# An antibody Fv against a DUF952 domain-containing protein

The surface that this antibody Fv covered on its target, a DUF952 domain-containing protein, combined a helix bearing aromatic and glutamine side chains with nearby loops carrying aromatic and charged ones. A model judged each mutation from a predicted complex, so structures and outcomes alike were computed, not measured.

Target sequence: MFHVVEADRWAEHDADDPYAPDSLDEEGFVHAATNETVQWVGQQFYADADDPRLLVLDREALDAEVRYESGRDGAFPHVYGEIDADAIVDVIQFERDEAGRYVRPERDSP

Starting Fv: VH: EVQLVQSGAEVKKPGSSVKVSCKASGGTFKDYSFSWVRQAPGQGLEWMGGIILLFGFTNYAQKFQGRVTITADESTSTAYMELSSLRSEDTAVYYCAREDVYNGENEIWGQGTLVTVSS VL: NFMLTQPHSVSESPGKTVTISCTRSSGNIRYSPVYWYQQRPGSAPTTVIYRTKPAHSGVPDRFSGSIDSSSNSASLTISGLKTEDEADYYCQSTSYRNHGRVFGGGTKLTVL

Binder residues are marked HC (heavy chain) or LC (light chain), and numbering is sequential along each chain. Each round mutated the parent sequence, meaning the best design up to that point.

## The loops around the target helix

In round 1, HC F55->Y scored below the parent sequence. The phenylalanine, in CDR-H2, had rested against target T37 and W40. An added hydroxyl may have been hard to accommodate there, but the model could not place the variant reliably, so its contacts were unknown.

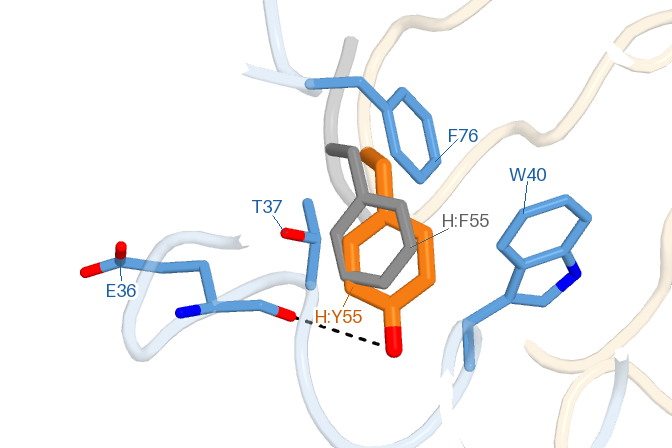
HC F55->Y, with the old side chain in gray, the new one in orange, and target E36, T37, W40 and F76 in blue. Each close-up shows one of several predicted models, with close polar atoms joined by dashes; the text counts only contacts that most of the models share.

Round 2, LC S32->K/R51->G, scored far below the parent sequence. LC S32 in CDR-L1 had only grazed target Q44 and F45, whereas LC R51 in CDR-L2 had hydrogen-bonded to the backbone of target Q43 and lain against A47. The variant had no dependable predicted position. Losing the arginine, crowding in a lysine, or both could have been responsible.

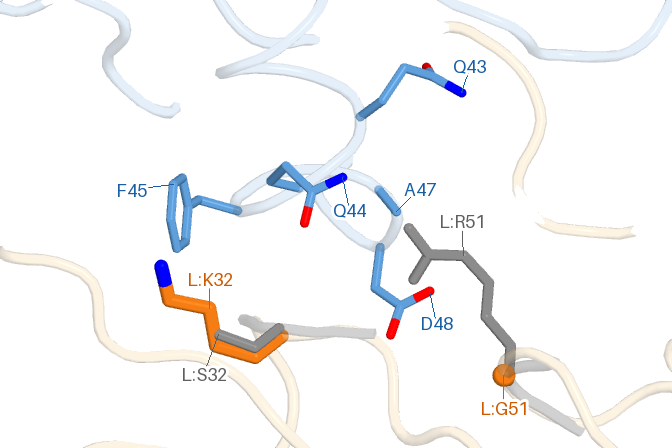
LC S32->K/R51->G, laid onto the earlier design's pose, near target Q43, Q44, F45 and A47.

In round 3, HC Y102->F/LC T94->L scored above the parent sequence and replaced it. In CDR-H3, HC F102 kept the tyrosine's packing against target Q39 and W40 but lacked its backbone hydrogen bond to Q43. In CDR-L3, LC T94 had reached only target F45, while leucine also reached W40 and Q44. A larger nonpolar side chain plausibly filled this aromatic patch better, although this round alone could not separate the mutations. The gain came despite a lost salt bridge between LC R30 and target E6.

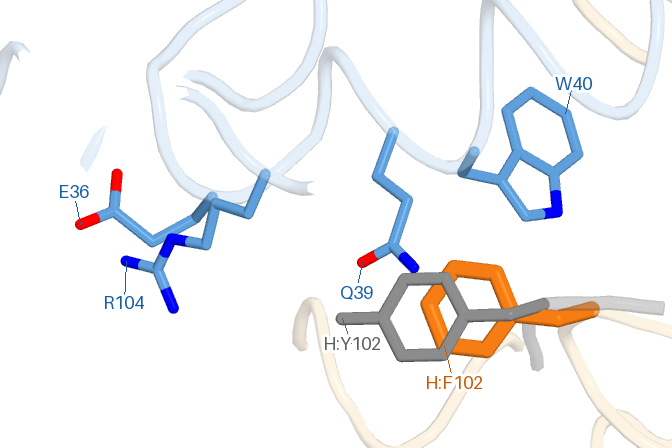
HC Y102->F beside target E36, Q39, W40 and R104.

Round 4, HC V101->I/LC A55->S, was far less likely to bind, by the model. The backbone of HC V101 had hydrogen-bonded to target W40, a residue that isoleucine hardly reached. LC L94 also lost target W40, and LC R97 lost its bond to the target E27 backbone. LC position 55 made no consistent contact in either form, so extra bulk in CDR-H3 was the likelier cause, though it was not tested alone.

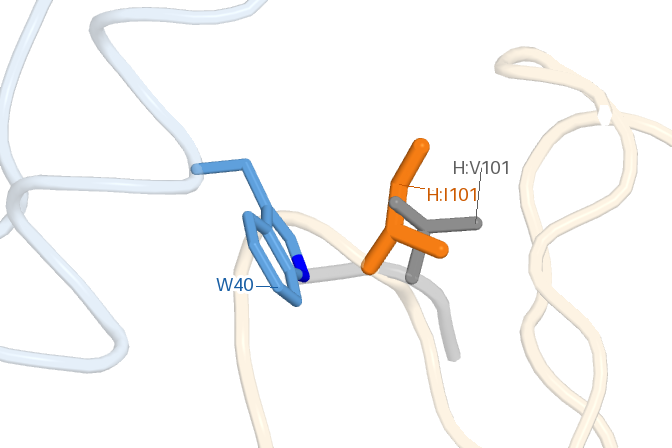
HC V101->I beside target W40.

HC G104->P/LC L94->T, in round 5, scored far below the parent sequence. Threonine retained target F45 but gave up the leucine's contacts with W40 and Q44. Neither residue at HC 104 engaged the target steadily, yet HC F102 lost its packing against target W40. Proline restricts the backbone much more than glycine and may have reshaped CDR-H3, so either mutation could have contributed.

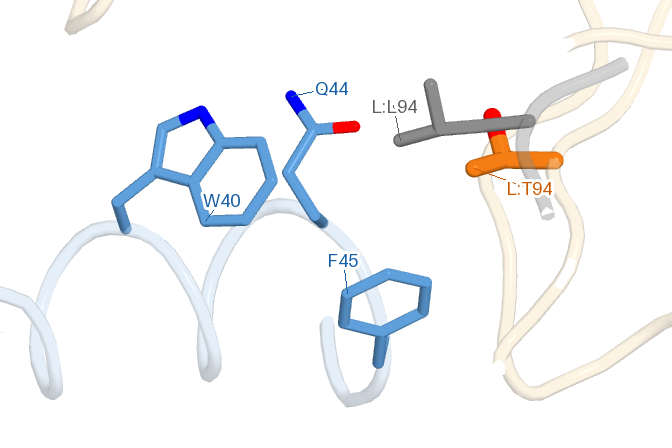
LC L94->T with target W40, Q44 and F45.

## The aromatic contacts of the heavy chain

Round 6 combined HC F57->L/LC L94->W and scored below the parent sequence. In CDR-H2, HC F57 had lain against target S70 and F76, and leucine met G71 and F76 instead. LC W94 packed against target W40 and Q44 and hydrogen-bonded to Q44, but lost F45. The Fv shifted, and LC R51 lost its bond to the target Q43 backbone. Tryptophan may have been too large for the site, although the missing HC ring could also have mattered.

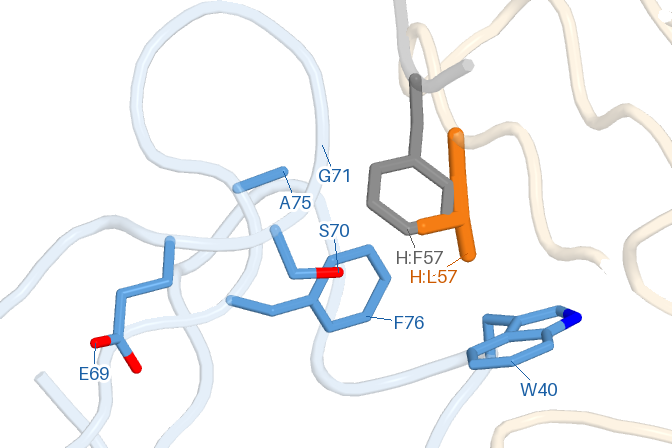
HC F57->L near target S70, G71 and F76.

In round 7, the reversion HC F102->Y scored about level with the parent sequence, which kept phenylalanine. Both rings packed against target Q39 and W40, so the hydroxyl seemed to matter little. Because this variant differed from the start only by LC T94->L, it pointed to the leucine as the source of the gain in round 3.

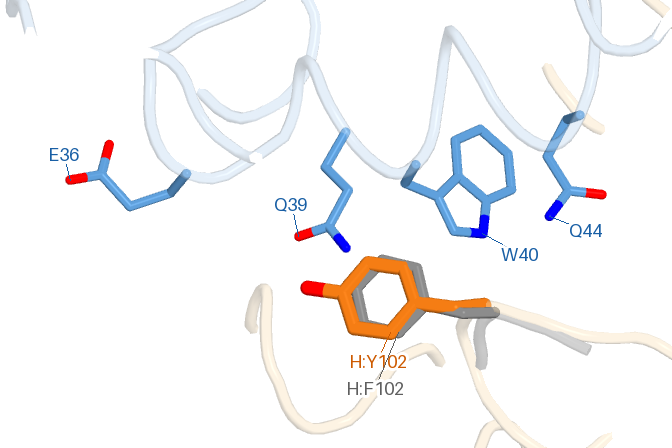
HC F102->Y beside target E36, Q39, W40 and Q44.

## The light chain loops

LC R97->F, in round 8, left the score essentially unchanged and was not kept. This CDR-L3 arginine had formed a salt bridge with target E27, hydrogen-bonded to its backbone and leaned on F29. Phenylalanine simply packed against both residues. The charge pair therefore appeared replaceable, perhaps because water competes well for charged groups at a protein's surface.

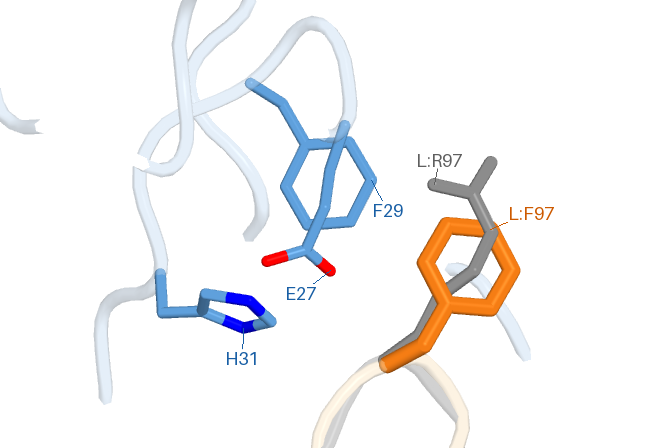
LC R97->F with target E27, F29 and H31.

With LC P33->A in round 9, the model found binding less likely. The CDR-L1 proline had packed against target Q44, and alanine made a backbone-to-backbone hydrogen bond with it instead. Elsewhere, HC V101 lost its hydrogen bond to target W40 and LC L94 lost its packing there. The proline ring may have helped seat the neighboring loops, and a restored salt bridge from LC R30 to target E6 did not compensate.

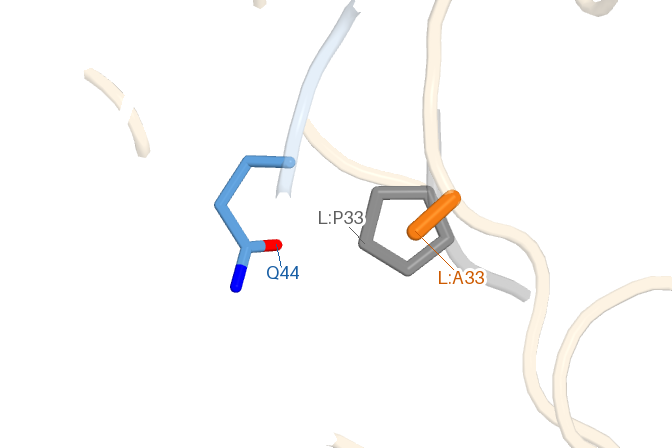
LC P33->A beside target Q44.

Round 10, LC R97->S, scored above the parent sequence and was carried forward. Serine gave up the salt bridge and the packing on target F29, but hydrogen-bonded to target E27 and, through its backbone, to H78. New backbone hydrogen bonds ran from HC V101 to target Q44 and from LC N98 to target E69, while LC Y96 reached target V41. A small polar residue probably let CDR-L3 settle more closely than arginine or phenylalanine did.

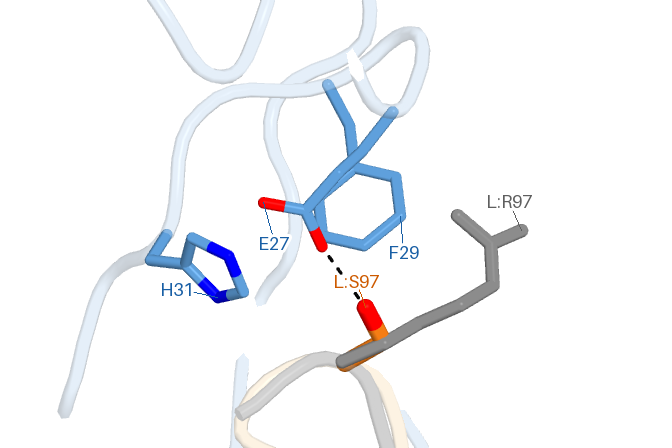
LC R97->S with target E27, F29 and H31.

In round 11, LC H99->F scored about the same as the parent sequence and was set aside. Both rings at this CDR-L3 position packed against target W40, F45 and F76, but phenylalanine could not make the histidine's hydrogen bond to E69. Bonds from LC Y96 to target Y46 and from LC N98 to target E69 also disappeared. Aromatic packing seemed enough to maintain the score.

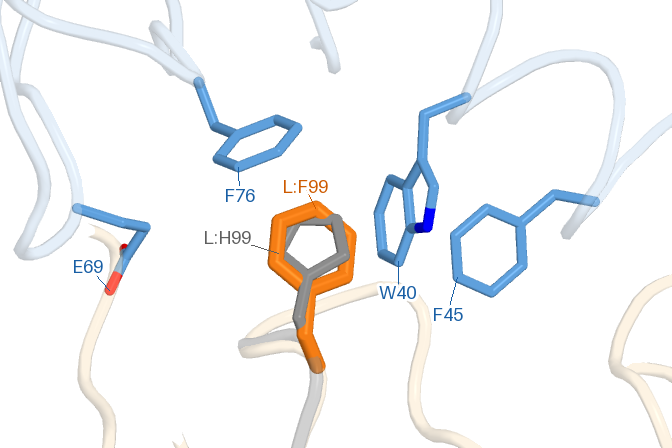
LC H99->F among target W40, F45, E69 and F76.

Round 12 introduced LC R51->Q, which scored far below the parent sequence. Arginine had hydrogen-bonded to the backbone of target Q43 and Q44, whereas glutamine only brushed A47 and D48. HC V101 also lost its backbone bonds to target W40 and Q44. Carbonyls near the end of a helix suit a long, positively charged donor, and glutamine probably lacked the reach and charge. This single mutation also suggested that losing the arginine had hurt in round 2.

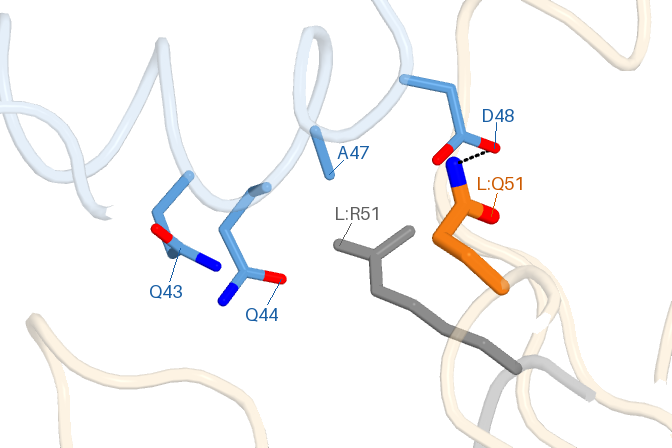
LC R51->Q near target Q43, Q44, A47 and D48.

LC N98->L, in round 13, was less likely to bind, by the model. The asparagine's backbone hydrogen bond to target E69 gave way to a glancing contact, although round 11 had lost that bond without penalty. Here, however, LC Y96 lost both its packing and its bond with target Y46, and LC S97 lost its bond to target E27. Asparagine may have supported the CDR-L3 shape that positioned these neighbors.

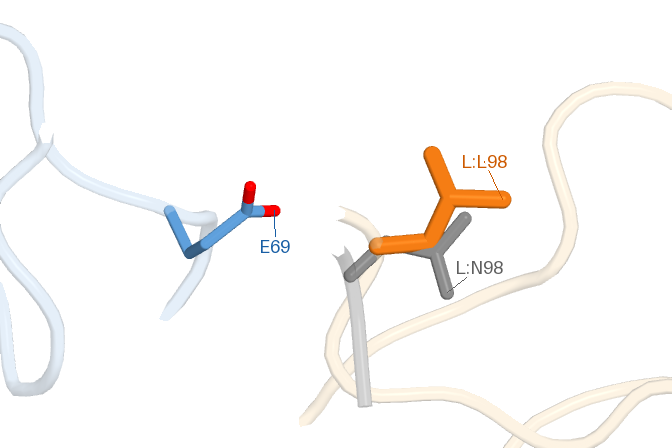
LC N98->L beside target E69.

## The patch around target W40

In round 14, HC L54->F/F102->I scored below the parent sequence. HC L54 in CDR-H2 had made no lasting contact, and phenylalanine only skimmed target E36 and R104. HC I102 kept target Q39 but lost W40, against which both aromatic residues had packed. A ring at HC 102 therefore seemed preferable, though the accompanying mutation left this uncertain.

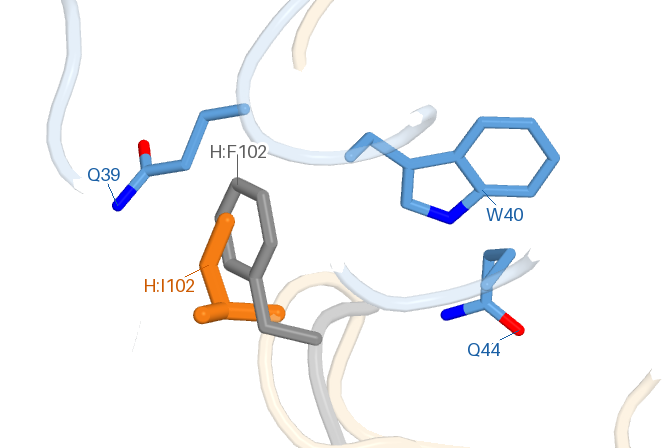
HC F102->I beside target Q39, W40 and Q44.

Round 15, LC H99->Y, scored above the parent sequence and took its place. Tyrosine kept the histidine's packing on target W40, F45 and F76, extended it to E69 and H78, and hydrogen-bonded to H78 instead of E69. The backbone bonds from HC V101 to target Q44 and from LC N98 to target E69 were lost. Since phenylalanine had brought no gain, the hydroxyl was the likely difference.

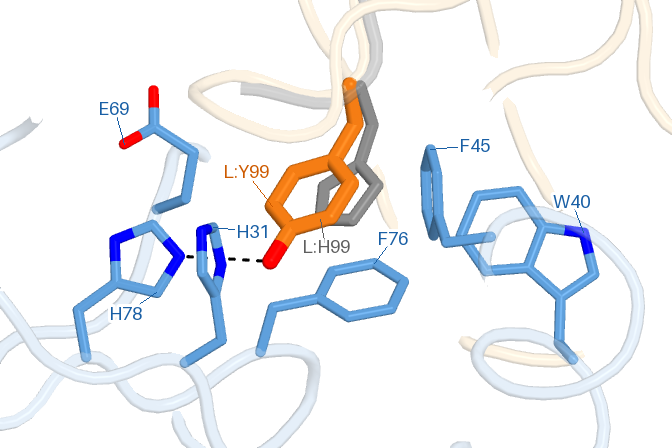
LC H99->Y among target W40, F45, E69, F76 and H78.

## The interface as a whole

The best design carried HC Y102->F and LC T94->L/R97->S/H99->Y. It scored far above the starting Fv, and its interface was predicted with confidence.

Final Fv: VH: EVQLVQSGAEVKKPGSSVKVSCKASGGTFKDYSFSWVRQAPGQGLEWMGGIILLFGFTNYAQKFQGRVTITADESTSTAYMELSSLRSEDTAVYYCAREDVFNGENEIWGQGTLVTVSS VL: NFMLTQPHSVSESPGKTVTISCTRSSGNIRYSPVYWYQQRPGSAPTTVIYRTKPAHSGVPDRFSGSIDSSSNSASLTISGLKTEDEADYYCQSLSYSNYGRVFGGGTKLTVL

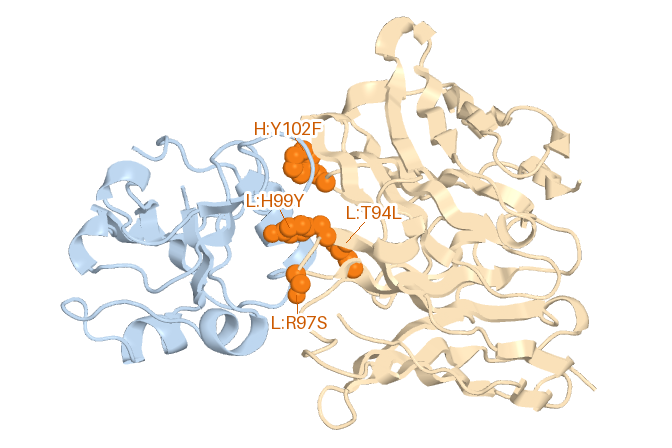
The final complex, with the target in pale blue, the binder in pale orange, and side chains that differ from the start as orange spheres.

The predictions favored close nonpolar packing over target W40, F45 and F76. HC I52, F55, F57, V101 and F102 supplied much of it, with either phenylalanine or tyrosine serving at HC 102. From the light chain, they favored a medium-sized aliphatic residue at LC 94 and a tyrosine at LC 99 that could also bond to target H78, while LC Y96 covered target F45 and Y46.

Around that core, the model preferred arginine at LC 51 for the backbone of target Q43 and Q44, proline at LC 33, a small polar serine at LC 97 facing target E27, and asparagine at LC 98. The substitutions to avoid, by these predictions, were above all glutamine at LC 51, then tyrosine at HC 55, alanine at LC 33 and leucine at LC 98. Extra bulk at HC 101, tryptophan at LC 94, proline at HC 104 and loss of the ring at HC 57 or 102 were also suspect, but each was tested only alongside another mutation.